The target was WHI2-like protein P4H10.16c from Schizosaccharomyces pombe, possibly a single domain of it, and the binder was a nanobody.

Target sequence: MSVITQAQEIPTVAANPDFNYEGDPIIIQLCDRDTVFELSRDQLLGLPESILMCLFPRGLLLDYEIQECQLTQRPLIFQTADFDPSLLQYILNYFQMAENRTANDEIALSPPPPSFPGKCGIILLKEDIEFFILPPISPTTNIAIEVSPNDLLKLKQRVAQRLLQQKKIFDCLHLENSTSEGSAEKNLVRMLCYSGFHEDDEWKRRIQEPHRACITSVTLTNLDFSADQGPVSDPEYFPVYHKLLLFWQKPARKCWWDSSTSITYNGIEFATWVRRVWTLELAVLGANTYETAAV

Starting nanobody: QVQLQESGGGLVQAGGSLRLSCTTSGFTFSKYAFSWFRQAPGEEREFVGAISWSGGRTDYADSVKGRFTISRDNAKNTFYLQMNSLKTEDTAVYYCAARIYYVSGKTYPSEYDYWGQGTQVTVSS

Here is the predicted structure of the unmutated complex.
């Protein structure tokens, strides 16, 4: 018998499944930005939970707010936490294209597995980098060398540029340094490649904010079970399939510190430290045309 | 099926005016954001302007701001591009496009799933 959870976690954006809303668009105002988005209720609710947590870290009682706006005749404008508009647009456009492709294209990429009847799976892989620059200690004074605010900004820009040059998704896992076939990092990459990634994949969207010493990277891809399927008679086929279902059952996070590196600026060598957070989530779209064509 | 059809193109003298229409069918017009793009020979498709789902927000390329106006009429399933003070560099094929979300500011052709076939606008000197 499966494990029963003791408490149910409330979704970031709460909505009543019986609430039928076909009215005005929902307007999303990104904090500290001029950019606004107009979305349907279904488009907002269809975003990955990890993205909704970024937009609404305190949560949103969506249908309650919609009803309050209707009663007071106010526009449906909801403020978010700060989020890069180009990342949100990349995600929305990817979901739009994936939904329209399955609805309008009779040639499906592959039949979905039985656990996803009439659905399309979209994998979100997100990396959040925060980096730190440590001034060296002077050997003559034993005091940290002081760096002007302008030089510090230039150093942050140089570190960010170096990190952005590392375009391949999996390079930060340092798989070449391990001879173990069972390492956690090798298993993670193997499961991602079974799901539709390739070992040489590059980040599709990357945003840097040099003032904050951070970088956000996102790649979306379609979940593709057919790439990992062998002949039905192969006894190894079914274990991989079941492992994929378990792997994508819940969102996952991996948090770690990279090895320190250095950067030279004006003849001085600075140590750098990098913290990485990966967020892995499967977002499932509703029914698609491929499922309705399966007889 | 979703269809977008442009009309109103033609030949016009510099300094003149022209109104393009894009008539749509096969979707719920009021739930889409729309844009006009244009393409001169040998050039990439260029953003002209957009109108939001609500109709309350419009965006324009700097090259047309103040001369072009986008509007929509939900009752007729049609949106428009009013072009005034036309210049020879406005000569292009004009395309209408639709998407299911709106974002403010300049947009790009890769962000749109549905396109019209285009209408020629020629501005003579």
């Amino acid at each position: 018998m499966s494990v029963i959870t003791q408490a149910q976690e409330i979704p970031t954006v709460a909505a009543n499944p019986d609430f039928n809303y076909e009215g005005d668009p929902i307007i999303i105002q990104l904090c500290d930005r001029d950019t606004v988005f107009e979305l349907s209720r279904d488009q907002l609710l269809g975003l990955p939970e990890s993205i909704l947590m970024c937009l609404f870290p305190r949560g949103l009682l969506l249908d309650y707010e919609i009803q309050e706006c209707q009663l007071t005749q106010r526009p449906l404008i909801f403020q978010t936490a700060d989020f890069d508009p180009s990342l949100l647009q990349y995600i929305l456009n990817y979901f739009q294209m994936a939904e329209n492709r399955t609805a309008n294209d009779e040639i499906a990429l592959s039949p979905p597995p039985p656990s996803f009847p009439g659905k399309c799976g979209i994998i979100l892989l997100k990396e959040d980098i925060e980096f730190f620059i440590l001034p060296p200690i002077s050997p003559t004074t034993n005091i940290a060398i002081e760096v002007s605010p302008n030089d510090l900004l230039k150093l942050k820009q140089r570190v960010a540029q170096r990190l952005l040059q590392q375009k391949k998704i999996f390079d930060c896992l340092h798989l070449e340094n391990s001879t173990s076939e069972g390492s956690a990092e090798k298993n993670l990459v193997r499961m991602l490649c079974y799901s539709g990634f390739h070992e040489d994949d590059e980040w599709k969207r990357r945003i840097q904010e040099p003032h904050r010493a951070c970088i956000t990277s996102v790649t979306l891809t379609n979940l593709d079970f057919s790439a990992d399927q062998g002949p039905v008679s192969d006894p190894e086929y079914f274990p991989v399939y079941h492992k994929l279902l378990l792997f994508w059952q819940k969102p996952a996070r991996k948090c770690w510190w990279d090895s320190s590196t250095s950067i030279t600026y004006n003849g001085i060598e600075f140590a750098t430290w990098v913290r990485r957070v990966w967020t892995l989530e499967l977002a499932v779209l509703g029914a698609n045309t491929y499922e309705t064509a399966a007889v | 099926q979703v269809q977008l059809q442009e009309s109103g193109g033609g030949l016009v003298q510099a300094g003149g005016s022209l109104r393009l229409s894009c008539t749509t069918s096969g979707f719920t017009f009021s739930k889409y954001a729309f844009s006009w793009f244009r393409q001169a020979p040998g050039e990439e498709r260029e953003f002209v302007g957009a109108i939001s789902w609500s109709g309350g927000r419009t965006d324009y390329a700097d090259s047309v701001k103040g001369r072009f106006t986008i509007s929509r009429d939900n009752a007729k399933n049609t949106f428009y591009l009013q072009m005034n003070s036309l210049k020879t560099e406005d000569t292009a094929v004009y395309y209408c496009a639709a998407r299911i979300y709106y974002v403010s500011g300049k947009t790009y052709p890769s962000e749109y799933d549905y396109w019209g076939q285009g209408t020629q606008v020629t501005v003579s000197s």

The site combined target strand residues, including V36 to L39, nearby loop residues such as P25, and a helical surface bearing Q43, Q89, L92, N93, Q96, M97 and N100. The nanobody's CDR2 loop gathered around target E38, while CDR3 paired with the strand and reached across to the helices. Numbering is sequential along each chain and follows no antibody scheme. All structures and outcomes were computed, and none was checked by experiment. Each trial started from the best design so far, called the parent.

Trial 1 changed Y to N at position 102 and D to T at position 113. Y102 had lain against target E38, their backbones hydrogen-bonded, while D113 touched target Q96 and M97 and hydrogen-bonded to N100. The pair ranked far worse and was dropped. The nanobody could no longer be placed reliably, so neither mutation could be singled out.

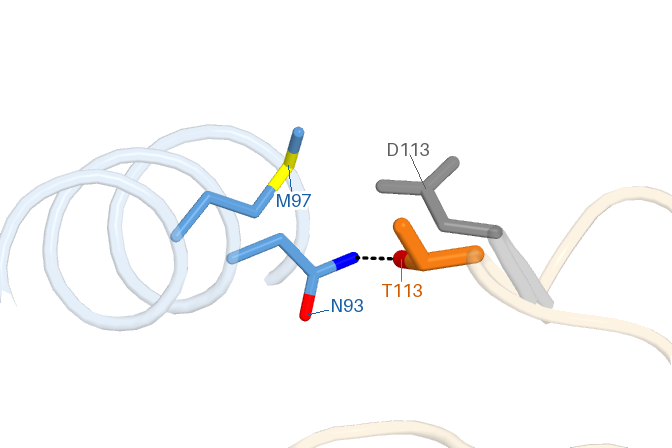
D to T at position 113 near target N93 and M97, with the old binder overlaid on the new pose, the old side chain gray, the new one orange and target residues blue. Each close-up shows one of several predicted models, with close polar atoms joined by dashes; a bond that most other predictions lack is treated as absent in the text.

Trial 2 combined S to Y at position 52, where serine had hydrogen-bonded to target E38, with D to T at position 113 again. This was predicted to impair binding severely, and the parent stayed. No dependable pose emerged. Tyrosine may have crowded target E38, but the shared threonine could also explain both results.

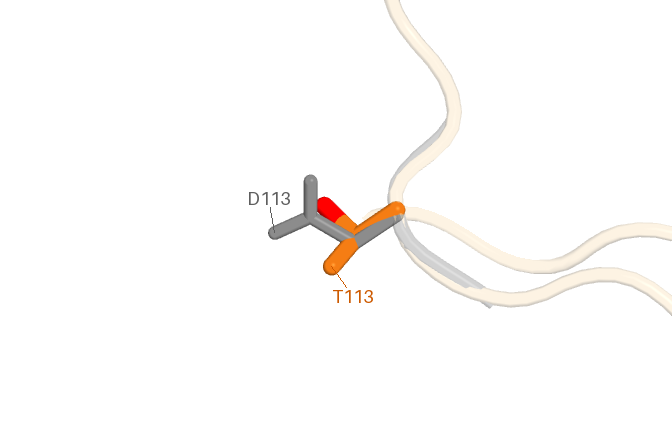
D to T at position 113, with the old binder overlaid on the new pose and no target residue near enough to draw.

Trial 3 made I to T at position 100 and K to Y at position 106. I100 had rested against target Q43 and Q96, hydrogen-bonding to both through its backbone; K106 had no lasting contact. The design ranked better and became the parent. T100 kept the backbone bonds and added side-chain hydrogen bonds to both glutamines, while Y106 found no steady partner. A hydroxyl suits neighbouring amides, making threonine the plausible cause, although it was not tested alone.

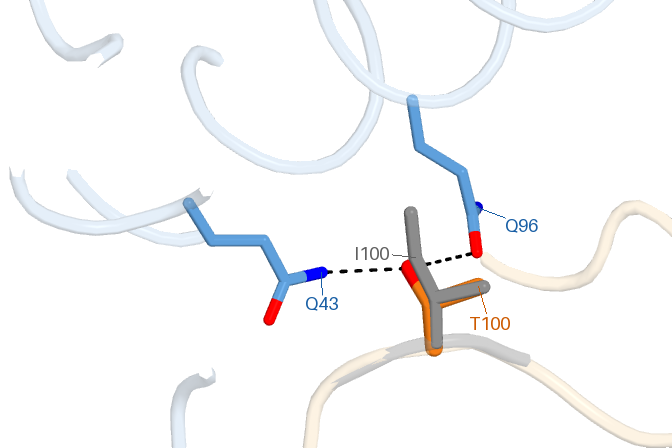
I to T at position 100, with target Q43 and Q96.

Trial 4 tried A to V at position 33 and S to L at position 110. A33 had no regular target contact, and S110 only grazed target N93 and M97. The predicted effect was neutral, and neither mutation was kept. V33 remained unengaged and L110 merely brushed target M97, so the added hydrophobic bulk apparently found little to cover.

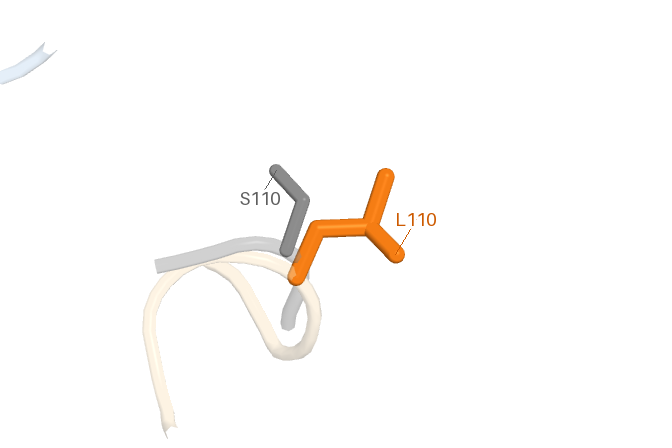
S to L at position 110, with no target residue close enough to show.

Trial 5 introduced R to Y at position 57 and Y to F at position 101. R57 had leaned on target V36, and Y101 on target L92, N93 and Q96. The ranking hardly moved, leaving the parent in place. Y57 still met target V36, while F101 touched target L39, Q89, L92 and N93. These contacts, even with additions elsewhere, seemed about as useful as the old ones.

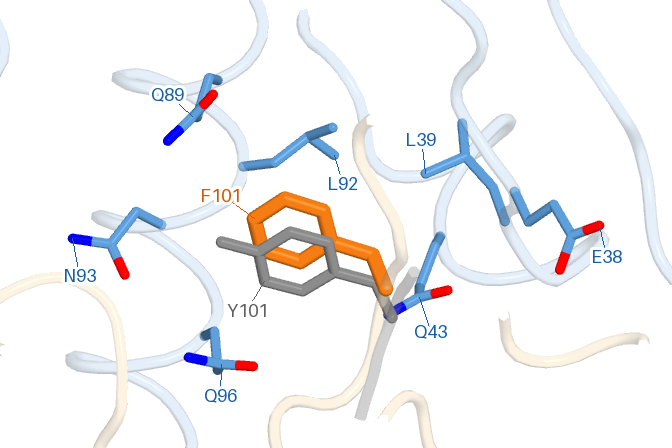
Y to F at position 101 among target E38, L39, Q43, Q89, L92, N93 and Q96.

Trial 6 isolated Y to F at position 101, the ring lying against the target helix. The modelled interface was no better or worse, and the parent was retained. F101 made the same contacts as in trial 5, suggesting that tyrosine's hydroxyl was dispensable.

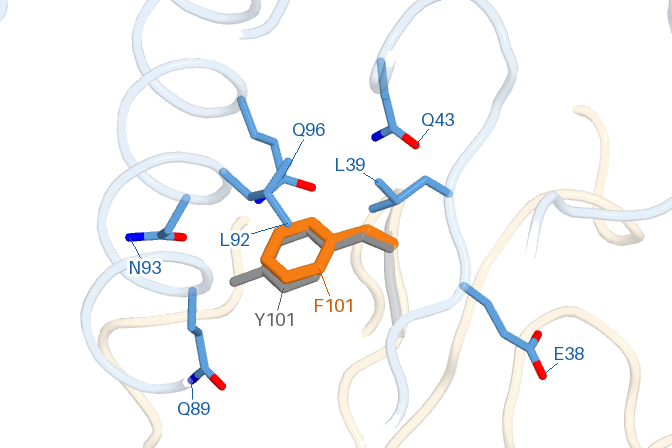
Y to F at position 101 alone, with target residues including L39, Q89, L92 and N93.

Trial 7 combined K to R at position 31, F to M at position 34, G to D at position 56, R to Y at position 57 and Y to F at position 101. K31 had formed a salt bridge with target E22, F34 and G56 had no steady partners, and R57 and Y101 sat as before. The predicted effect was positive, and all five were carried forward. R31 now lay against target P25, and M34 made no lasting contact. D56 hydrogen-bonded to target Q29 but brought its negative charge near target E38. Y57 met target V36, and F101 met target F37, L92 and N93. Since those two mutations had been neutral together, the gain probably involved the others or the combination.

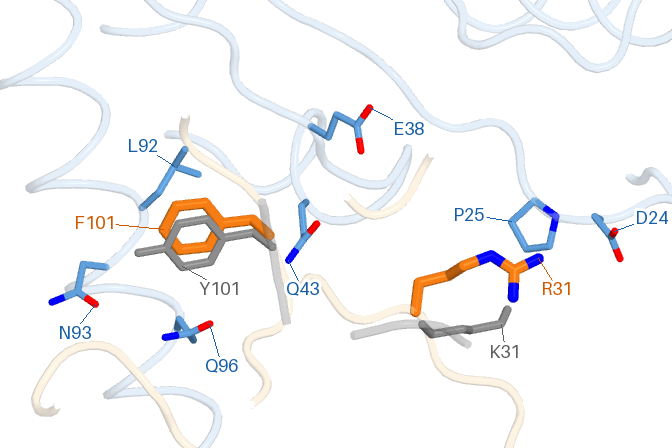
Y to F at position 101 and K to R at position 31, with target residues including P25, L92, N93 and Q96.

Trial 8 made M to F at position 34 and Y to S at position 106, where neither old residue had steadily touched the target. It ranked level with the parent and was set aside. S106 hydrogen-bonded to target Q89 and other contacts appeared, but binder T100 lost its backbone bond to target Q96, and binder D113 its bond to target N100. Gains and losses may have cancelled.

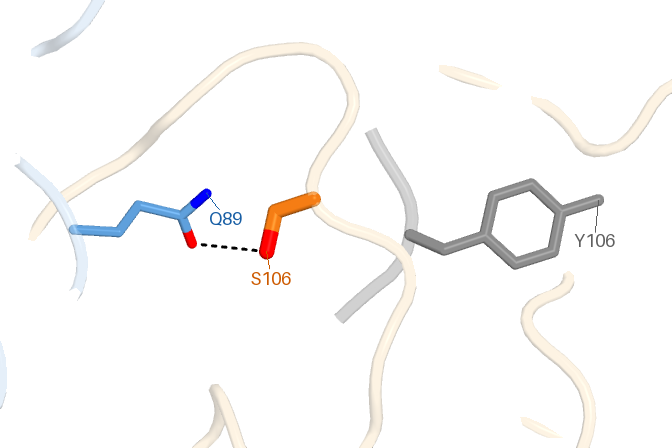
Y to S at position 106, with target Q89.

Trial 9 repeated those two mutations and added Y to W at position 112, where tyrosine had skimmed target M97. Predicted binding was essentially unchanged, so the parent stood. S106 again bonded to target Q89, but W112 made no persistent contact and binder T100 lost some hydrogen bonds. The larger ring apparently found no surface to use.

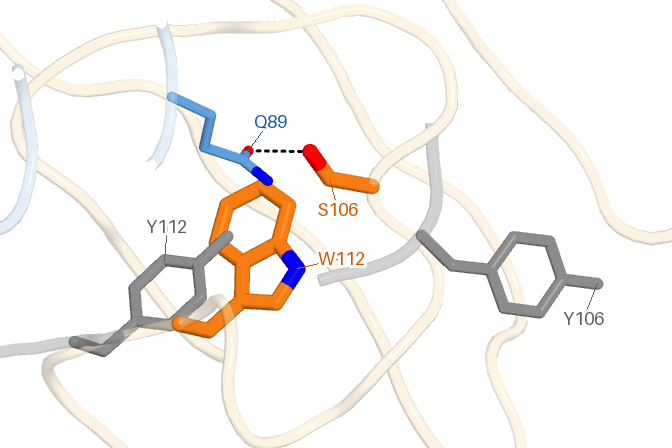
Y to S at position 106 and Y to W at position 112, with target Q89.

Trial 10 joined the mutations of trial 8 to D to G at position 56, removing the aspartate that bonded to target Q29 near E38. The design ranked about the same and was not adopted. G56 had no steady contact, and S106 scarcely reached target Q89. The aspartate's hydrogen bond may have been offset by charge repulsion. Neither M34 nor D56 thus seemed essential to trial 7's gain, leaving R31 a candidate, though an unproven one.

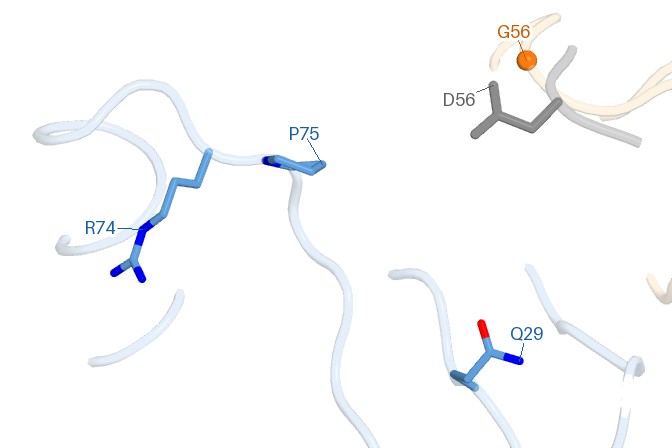
D to G at position 56, with target Q29, R74 and P75.

Trial 11 changed Y to K at position 106, restoring the original lysine, and Y to H at position 108. Neither tyrosine had held a target contact. The modelled interface improved slightly, making this the parent. The new residues had no steady contacts either, but binder S54, Y57 and D113 gained contacts with target P25, E38 and Q96, respectively. A subtle loop adjustment was possible, although direct contacts did not explain the result.

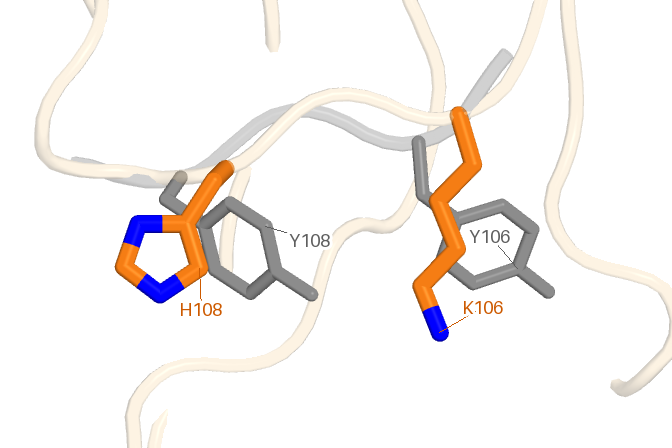
Y to K at position 106 and Y to H at position 108, with no target residue within drawing range.

Trial 12 tested E to H at position 111. The glutamate had hydrogen-bonded to target Q89, touched N93 and made a backbone bond to Q96. The modelled interface deteriorated, and the mutation was discarded. H111 still bonded to target Q89 but lost the other two partners, and binder T100 also lost its backbone bond to target Q96. Despite new contacts elsewhere, the rigid ring probably fitted this polar helix less well than flexible glutamate.

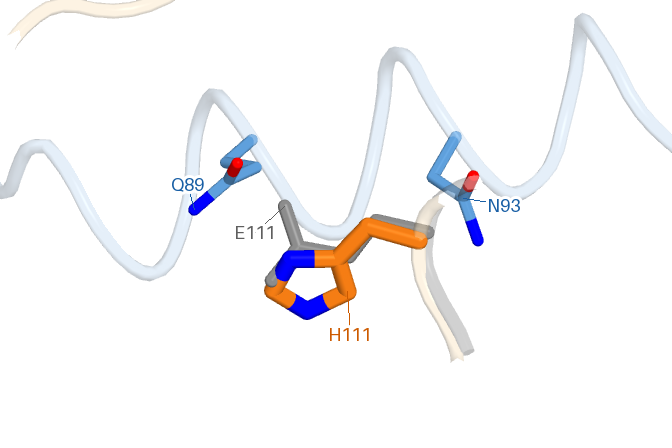
E to H at position 111, with target Q89 and N93.

Trial 13 made S to Y at position 54. Serine had touched target P25 and hydrogen-bonded to target E38 through both backbone and side chain. The predicted effect was probably negative, and serine stayed. Y54 kept the contact with target P25 but lost both bonds, and binder S52 also let go of target E38. The bulky ring may have displaced the loop from that carboxylate.

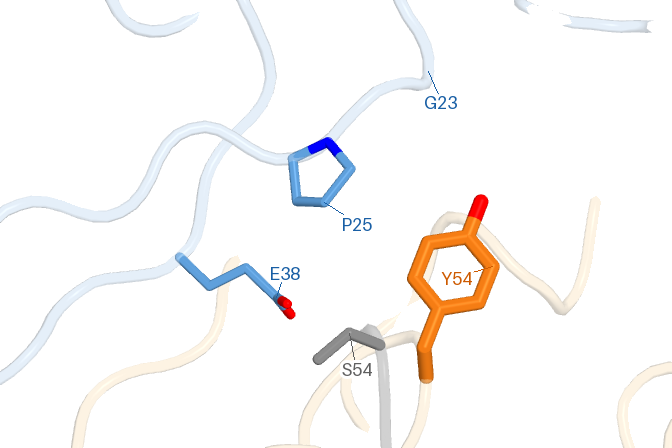
S to Y at position 54, with target G23, P25 and E38.

Trial 14 paired M to F at position 34 with D to E at position 113. M34 had no steady partner, whereas D113 hydrogen-bonded to target Q96 and N100. No appreciable change in binding was predicted, and the parent remained. E113 kept the bond to target N100 and touched M97, but approached the like-charged target E106, while CDR2 contacts shifted. The longer acid seemed an even trade.

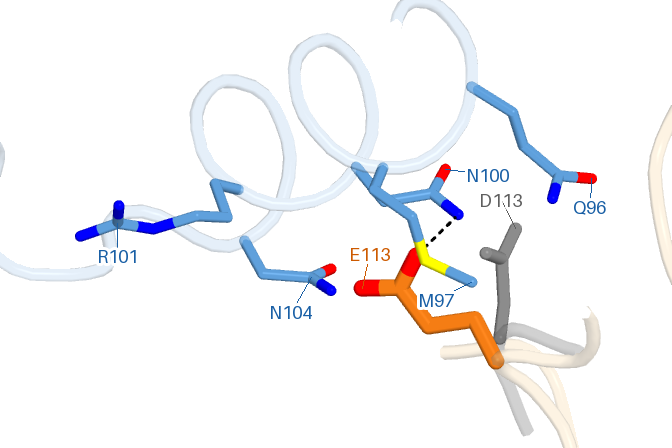
D to E at position 113, with target Q96, M97, N100, R101 and N104.

The best design came from trial 11 and ranked far better than the start, with a confidently predicted interface. Its new residues were R31, M34, D56, Y57, T100, F101 and H108.

Final nanobody: QVQLQESGGGLVQAGGSLRLSCTTSGFTFSRYAMSWFRQAPGEEREFVGAISWSGDYTDYADSVKGRFTISRDNAKNTFYLQMNSLKTEDTAVYYCAARTFYVSGKTHPSEYDYWGQGTQVTVSS

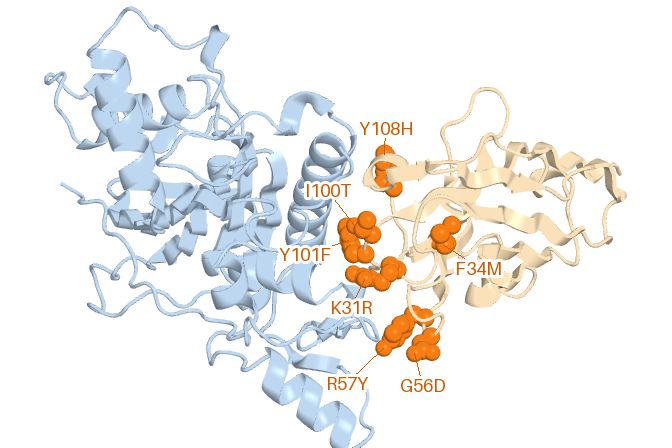
The final complex, with the target pale blue, the binder pale orange and side chains differing from the start as orange spheres.

Overall, the predictions favored a binder that held the target strand and helices together. At the strand, that meant small hydroxyl side chains at binder positions 52 and 54 bonding to target E38, aromatic W53 alongside, and the backbones of binder Y102 and S104 paired with target E38 and V36. Toward the helices, they favored either tyrosine or phenylalanine at binder position 101 and polar partners for the target's amides: probably threonine at 100, glutamate at 111 and either acid at 113. Extra bulk at binder positions 33, 110 and 112 brought no evident benefit. The predictions argued against histidine at 111, probably against tyrosine at 54, and most strongly against threonine at 113 combined with either tyrosine at 52 or asparagine at 102.